# Edits to a minibinder against a Streptomyces HNH motif protein

The target was a Streptomyces protein containing an HNH endonuclease signature motif, possibly represented here by a single domain.

Target sequence: MTTTRLTLLERLMQKTDRSGKCWLWTASLTSRGYGKVRVNGRYCMAHRVAYELLVGPVPEGLELDHLCRVRHCINPAHLEAVTHHENVLRGASHVAVLAQQTECLRGHPFDEANTFINSFGSRVCRTCKRERNRKYMAAKRAAARRDGAQ

Starting minibinder, 91 residues: QALEKLKKAFRKMFAQFTELFGKYFDLKETGKDKKARKKNKKEILSLAKDFRSLLKKSGLSDEELAALAKSGTFKALMNYQETFEKLVKDQ

Predicted structure:
């Protein structure tokens, strides 16, 4: 690794919060929540730069998938180079893993009282659905107040 | 199969290297604990030795070793070892 690449690596590490297992980017993010860093006058994805410095080049035609599901994580142990097709299939696999769980992602139980089966046959957490609907209705009421408050 | 077990072990070692590498920067940024930094360096060097020992004891054929050498995990372990040696020498 060259001196210039070591300097870039040090810049990246200085801009990460490593208090947990993830290496969370603390500087600028893209609109989609990925870390961005300027390299030689160009903006690059911080997780890709970290991967290429620490692991090696991403093979042509592959993309980096976040195994941790945290978009601004740059920890290369949490990244895997996969085809776009594989990345899509992993989305389906994550759905299958979630179906085997006894709790939703927020820790609410998938018991009879809290489970709704949607039109696609998937389990939906009623608690999370109520929270999303509450947020939607609050946002709708806030928008109506702005339009009518004049 | 022995190759798949070995690949799993290397993925675990990759995660261990990454953790110790992150700790190297944490300790450098605080700047105060020479004993912890020396211990961290020893842990990284010990893990690098374990990686080489595991590879030697694996019993893989030349073809299997060549296939392993193309893997991203194997390349990452070699790159971490080289990168860390350079970082340690700069202290």
């Amino acid at each position: 690794m060259t001196t210039t690449r070591l300097t870039l690596l040090e810049r990246l590490m200085q801009k990460t919060d490593r208090s947990g297992k993830c290496w969370l980017w603390t500087a600028s993010l893209t609109s989609r929540g990925y870390g961005k860093v300027r390299v030689n006058g160009r903006y690059c994805m911080a997780h890709r730069v970290a991967y290429e410095l620490l692991v090696g080049p991403v093979p042509e035609g592959l993309e980096l998938d976040h195994l941790c599901r945290v978009r601004h994580c740059i920890n290369p142990a949490h990244l895997e180079a996969v085809t776009h097709h594989e990345n899509v299939l992993r989305g389906a696999s994550h759905v299958a893993v979630l179906a085997q769980q006894t709790e939703c992602l927020r820790g609410h139980p998938f018991d009879e009282a809290n489970t709704f089966i949607n039109s696609f046959g998937s389990r939906v957490c009623r608690t999370c659905k109520r929270e999303r609907n509450r947020k939607y209705m609050a946002a709708k009421r806030a928008a109506a107040r702005r339009d009518g408050a004049q | 199969q022995a190759l798949e077990k070995l690949k799993k072990a290397f993925r675990k070692m990759f995660a261990q290297f990454t953790e110790l590498f992150g700790k190297y920067f944490d300790l450098k940024e605080t700047g105060k604990d020479k004993k912890a930094r020396k211990k961290n360096k020893k842990e990284i060097l010990s893990l690098a030795k374990d990686f080489r020992s595991l590879l030697k004891k694996s019993g893989l054929s030349d073809e299997e070793l060549a296939a392993l050498a193309k893997s991203g995990t194997f390349k990452a372990l070699m790159n971490y070892q080289e990168t860390f040696e350079k970082l340690v020498k700069d202290q």

The site on the target was largely nonpolar. It included Leu6, Leu9, Met13, Leu54 and Val55 in helices and Met1, Trp23, Pro76 and Ala77 in loops, along with the charged Glu10 and Arg18. The binder met this surface with helices 1 and 4.

All structures and binding outcomes described here were predicted by computation, and none was measured. In each round, a script edited the parent sequence, meaning the best design up to that point.

## Round 1: E29A and N79G

The paired edits E29A and N79G ranked worse than the parent sequence. In binder helix 1, Glu29 had formed a salt bridge with target Arg18, whereas Ala29 only grazed target Gln14. In helix 4, Asn79 had hydrogen-bonded to the backbone of target Leu53 and Leu54, but Gly79 retained just a faint contact with Leu54.

The binder also shifted, bringing its Tyr80 against target Trp23 while its Thr18 and Ala76 lost contact with target Ala77 and Val55, respectively. The missing polar interactions may have contributed, but the effects of the two edits could not be separated.

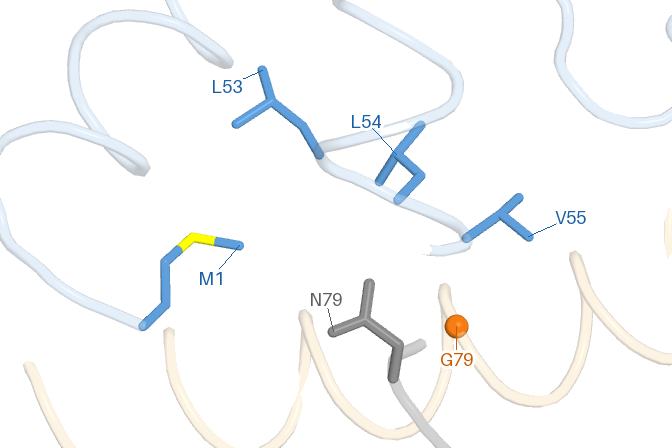
The N79G edit near target Met1, Leu53, Leu54 and Val55, with the old side chain in gray, the new one in orange and target residues in blue. Each close-up shows one of several predicted models, with close polar atoms joined by dashes; the text goes by what most predictions agree on, which may be fewer bonds.

## Round 2: G22S

G22S left predicted binding about the same, and the parent sequence was retained. Gly22, in binder helix 1, had only brushed target Met13, Arg18 and Trp23. Serine added a hydrogen bond to Arg18 and rested against Trp23, while binder Asn79 gained contact with target Val55. However, the salt bridge from binder Glu29 to Arg18 disappeared, so one interaction with the arginine may simply have replaced another.

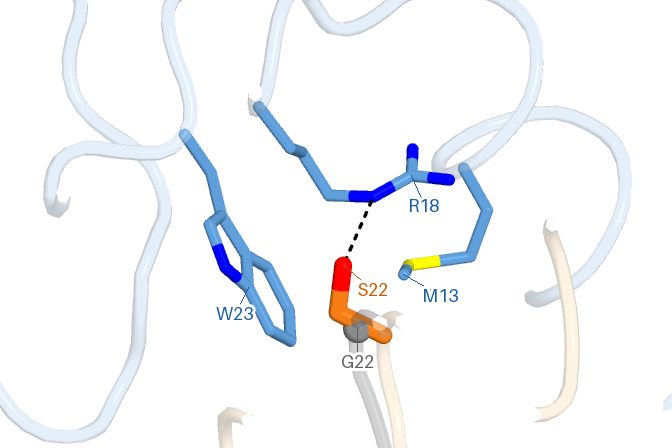
The G22S edit with target Met13, Arg18 and Trp23.

## Round 3: F14L

F14L produced a poorer predicted binder. The ring of Phe14, in binder helix 1, had lain against target Val55, Pro76 and Ala77, whereas leucine made no consistent contact with the target. Both side chains are hydrophobic, which suggested that this patch called for the reach or flat face of the ring as well.

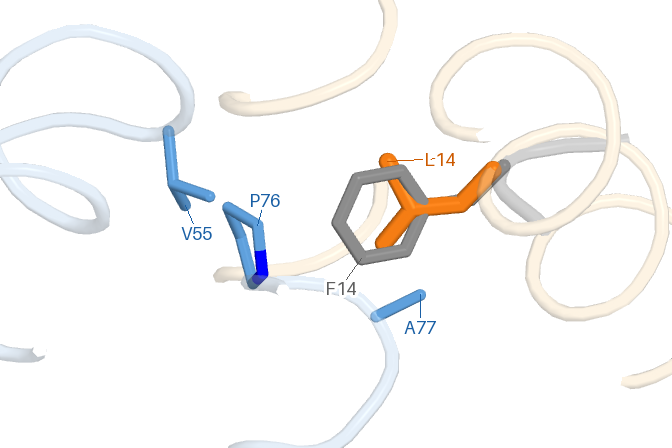
The F14L edit with target Val55, Pro76 and Ala77.

## Round 4: T18E

T18E was computed to be strongly unfavorable. Thr18, in binder helix 1, had sat against target Trp23 and Ala77. The glutamate variant could not be placed reliably on the target, so its contacts were unknown. A longer, charged side chain would plausibly be hard to accommodate here, since a carboxylate pays a high price for giving up water beside nonpolar groups.

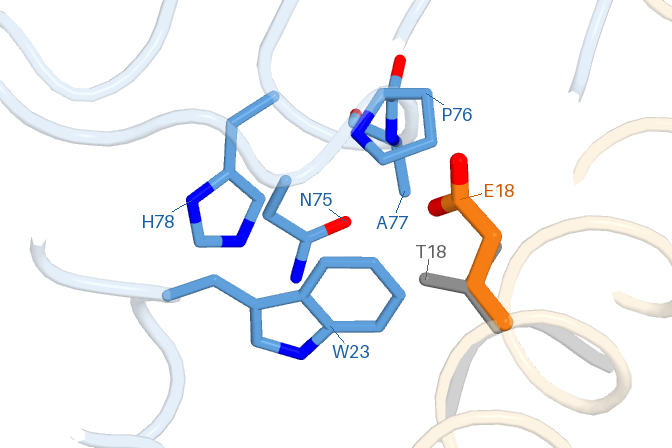
The T18E variant laid onto the parent pose, with target Trp23, Asn75, Pro76, Ala77 and His78.

## Round 5: K28L and N79G

Together, K28L and N79G were predicted to diminish binding. The first edit removed the salt bridge between Lys28 of binder helix 1 and target Glu10. The second again removed the amide that bonded to the backbone of target Leu53 and Leu54. No dependable arrangement of the complex emerged. Leucine cannot complement a negative charge, which may have mattered, but K28L was not tested alone.

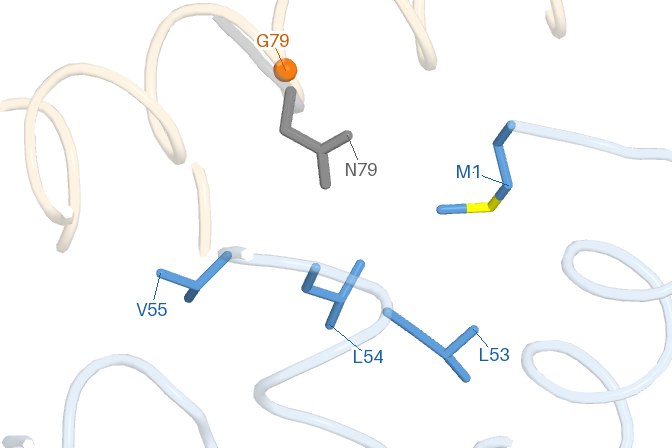
The N79G edit laid onto the parent pose, with target Met1, Leu53, Leu54 and Val55.

## Round 6: F14Y and E29Q

The variant carrying F14Y and E29Q ranked worse, and its position on the target was uncertain. Tyrosine added a hydroxyl to the binder ring that had faced nonpolar target Val55, Pro76 and Ala77. Glutamine preserved the size of binder Glu29 but lacked the charge that had paired with target Arg18. Either change, or both, could have accounted for the result.

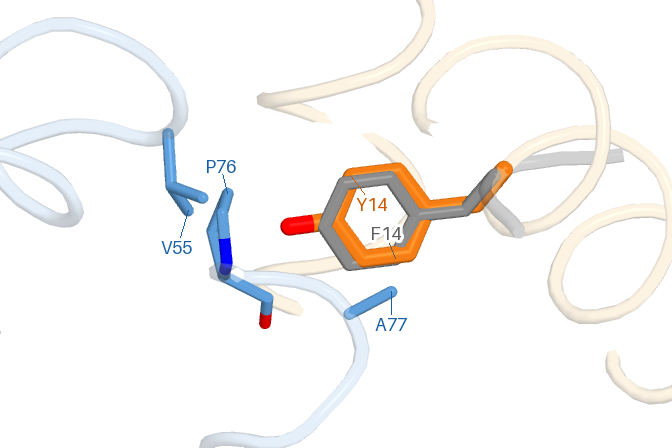
The F14Y edit laid onto the parent pose, with target Val55, Pro76 and Ala77.

## Round 7: F25R and E29S

Combining F25R with E29S was predicted to destabilize the complex severely. Phe25, in binder helix 1, had covered target Leu9, Glu10 and Met13, and binder Glu29 had paired with target Arg18. The variant's modelled placement was too doubtful to interpret. Arginine probably suited the mostly nonpolar patch poorly despite the nearby Glu10, although serine's inability to form the salt bridge may have added to the cost.

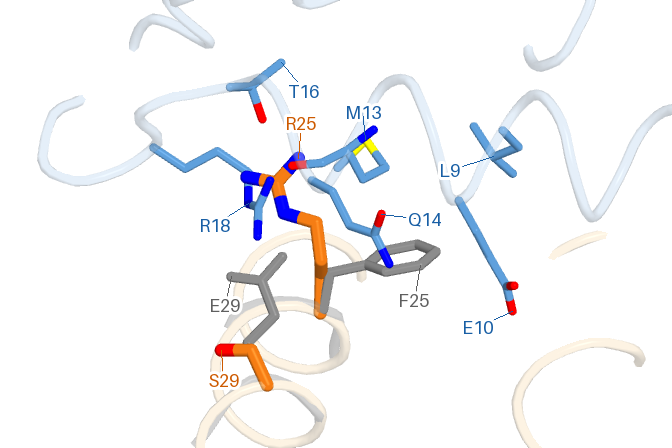
The F25R and E29S edits laid onto the parent pose, with target Leu9, Glu10, Met13, Gln14, Thr16 and Arg18.

## Round 8: F25Q

On its own, F25Q ranked far worse than the parent sequence. No trustworthy binding geometry was obtained once a neutral amide replaced the ring that had met target Leu9, Glu10 and Met13. A large penalty at binder position 25 therefore did not require a new charge, pointing to lost hydrophobic surface as a likely cause.

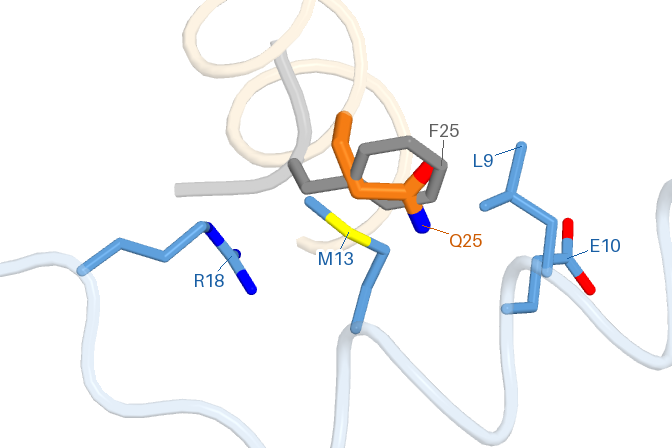
The F25Q edit with target Leu9, Glu10, Met13 and Arg18.

## Round 9: Y80F

Y80F was predicted to boost binding greatly, and this variant replaced the starting design as the parent sequence. Tyr80, in binder helix 4, had leaned on target Leu54, while Phe80 engaged both Leu54 and Pro76. Removing the hydroxyl may have let the ring settle into nonpolar surroundings without burying a polar group.

The binder also repositioned. Its Phe21 gained contact with target Trp23, its Thr18 moved from target Ala77 to Asn75, and its Asn79 exchanged a hydrogen bond to the target backbone at Leu53 for one at Val55. The salt bridge between binder Glu29 and target Arg18 was lost, and was apparently dispensable in this arrangement.

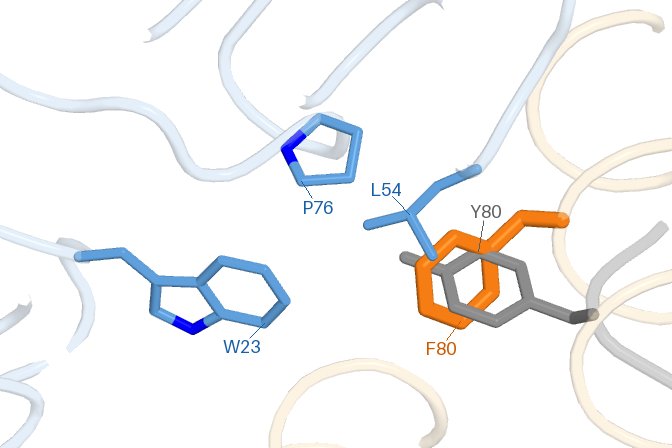
The Y80F edit with target Trp23, Leu54 and Pro76.

## Round 10: F25L

F25L gave a much poorer predicted binder. Leucine still reached target Met13 but no longer covered Leu9 or Glu10. Binder Phe21 also lost contact with Met13, and binder Thr83 lost its hydrogen bond to the backbone of target Leu54.

New hydrogen bonds, from the binder's Gly22 backbone to target Arg18 and from its Thr73 to target Glu80, did not compensate. Neither did a contact between binder Ala76 and target Tyr51. The smaller side chain seemed unable to fill the space occupied by phenylalanine.

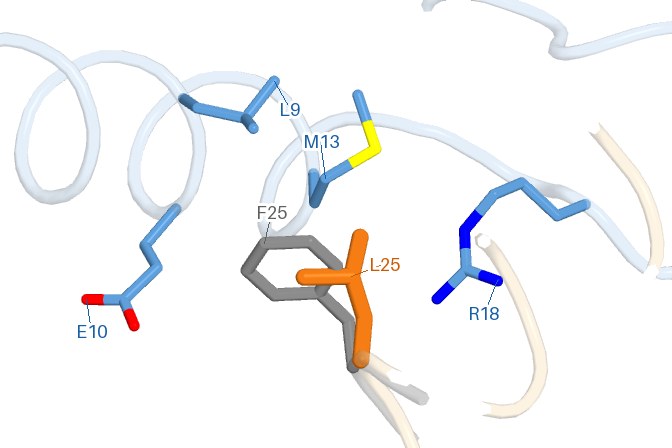
The F25L edit with target Leu9, Glu10, Met13 and Arg18.

## Round 11: K8N and F25L

K8N with F25L was computed to be highly unfavorable. Position 8, in binder helix 1, had no lasting contact with the target as either lysine or asparagine. Binder Leu25 touched target Glu10 and Met13 this time but again missed Leu9. Binder Phe21 lost its contacts with target Met13 and Trp23, and the bond from binder Thr83 to the target backbone was again absent. Given round 10, F25L was probably sufficient to explain the decline.

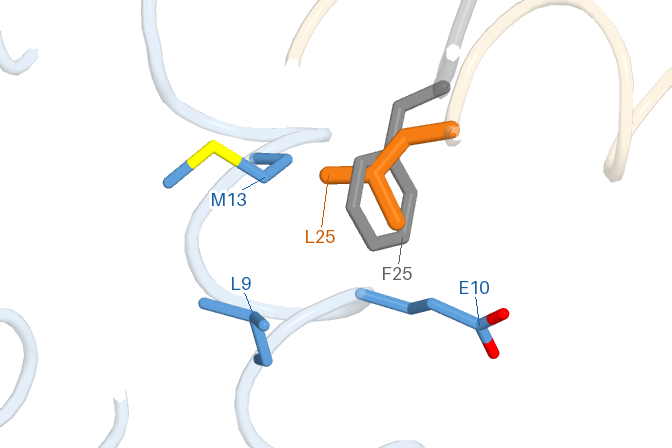
The F25L edit with target Leu9, Glu10 and Met13.

## Round 12: G22S and N79G

Made together, G22S and N79G were predicted to stabilize the complex, and both joined Y80F in the parent sequence. Binder Ser22 hydrogen-bonded to target Arg18, which glycine had only skimmed. Binder Gly79 gave up asparagine's hydrogen bond and close contact with target Val55, keeping only a light touch on Leu54 and Val55. Nearby, binder Ala76 gained contact with target Tyr51, and binder Phe80 with target Trp23.

Before Y80F, G22S had been neutral and N79G had appeared in unfavorable pairs. Serine may now have been more useful because binder Glu29 no longer engaged Arg18, or glycine may have let helix 4 sit closer. Neither edit was isolated in this background, so neither could be credited alone.

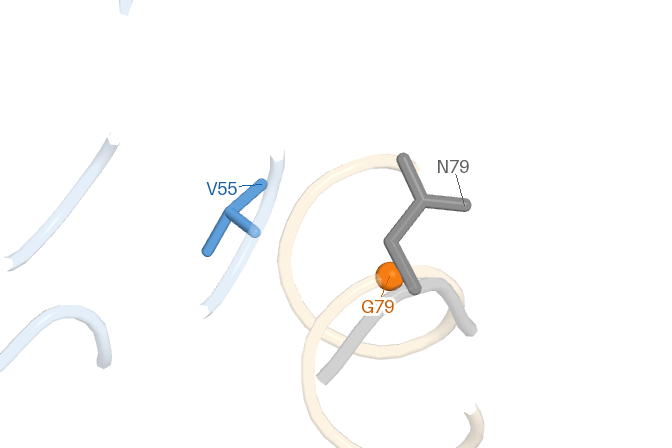
The N79G edit with target Val55.

## Round 13: T73V

With T73V, the ranking was essentially unchanged, and the edit was not kept. Thr73, in binder helix 4, had made glancing contact with target Leu67 and Glu80. The similarly sized valine just reached Glu80, and binder Phe80 lost its contact with target Trp23. Exchanging a hydroxyl for a methyl group appeared to matter little at this peripheral position.

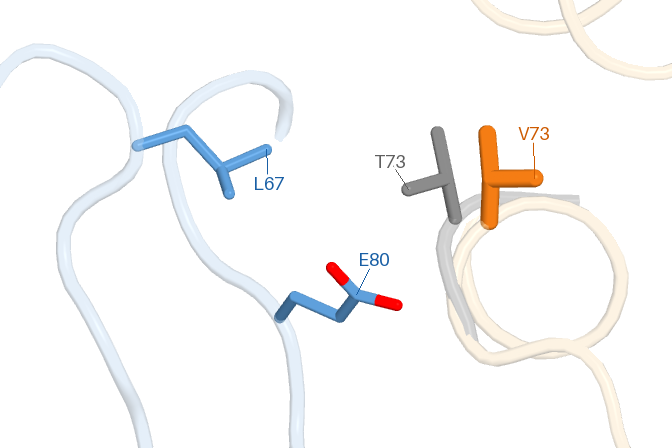
The T73V edit with target Leu67 and Glu80.

## Round 14: E29D

E29D was predicted to diminish binding. Neither glutamate nor the shorter aspartate at binder position 29 held a persistent contact with the target, so direct contacts did not explain the outcome. The neighboring Lys28 lost its salt bridge with target Glu10. Aspartate is less suited to helices than glutamate and may have disturbed this part of helix 1.

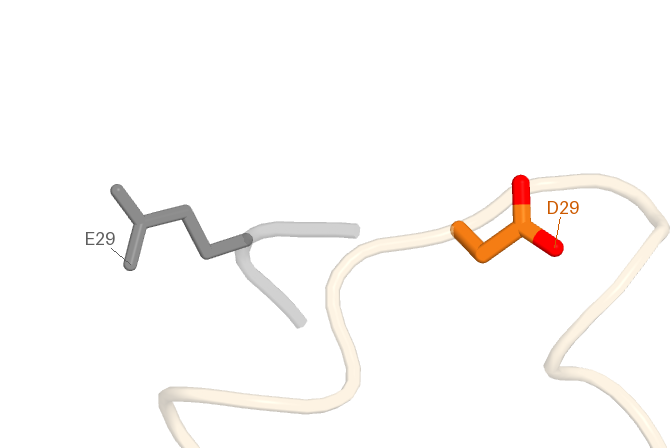
The E29D edit with the old binder laid onto the new pose, and no target residue close enough to be drawn.

## Round 15: A76G and T83R

The helix 4 edits A76G and T83R ranked worse and were discarded. Binder Ala76 had nestled against target Tyr51 and Val55, which glycine scarcely reached. Binder Thr83 had contacted target Leu54 and bonded to its backbone, whereas Arg83 lay along Leu54 and Val55 and bonded to the Val55 backbone.

Binder Glu29 gained a hydrogen bond to target Gln14, but binder Phe25, Lys28 and Phe80 lost their respective interactions with target Leu9, Glu10 and Trp23. The missing methyl group, the bulkier arginine or both may have loosened the fit.

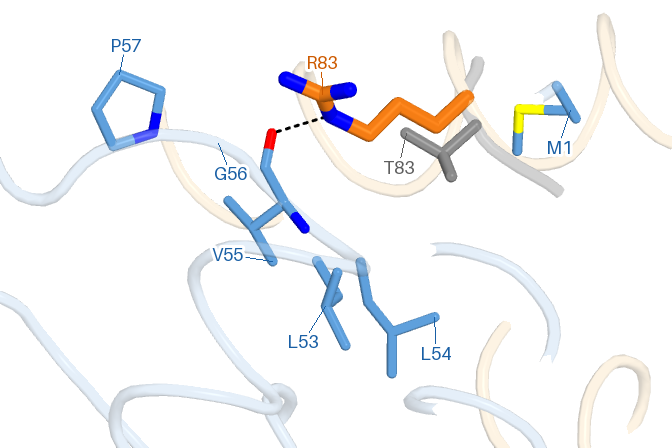
The T83R edit with target Met1, Leu53, Leu54, Val55, Gly56 and Pro57.

## The design carrying G22S, N79G and Y80F

The best design overall came from round 12. It ranked far better than the starting design, and its interface was predicted with confidence.

Final sequence: QALEKLKKAFRKMFAQFTELFSKYFDLKETGKDKKARKKNKKEILSLAKDFRSLLKKSGLSDEELAALAKSGTFKALMGFQETFEKLVKDQ

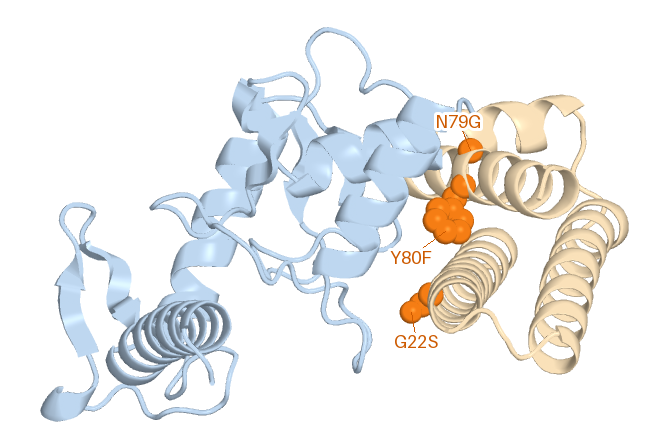
The whole final complex, with the target in pale blue, the binder in pale orange and the side chains that differ from the start as orange spheres.

## What the predictions favored against this target

The predictions favored an interface built on binder phenylalanines. Phe14 met target Pro76 and Ala77, Phe21 and Phe25 shared target Leu9 and Met13, and Phe80 met target Trp23, Leu54 and Pro76. Phenylalanine was preferred to leucine at position 14, and strongly preferred to leucine or glutamine at 25 and to tyrosine at 80. Phe21 was never varied.

Around this core, binder Ser22 and Asp26 engaged target Arg18, and binder Lys28 complemented target Glu10. Compact residues completed the binder's surface: Thr18 beside target Trp23, Ala76 against target Tyr51 and Val55, and Thr83 at the backbone of target Leu54. Asp26 was not varied, evidence for positions 28, 76 and 83 came only from paired edits, and Gly79 was favored only alongside Ser22 and Phe80.

The predictions argued against aspartate at binder position 29 and, more strongly, against glutamate at 18. They also disfavored trading the phenyl rings at 14 and 25 for smaller or more polar side chains, a loss that new hydrogen bonds elsewhere did not repay at position 25.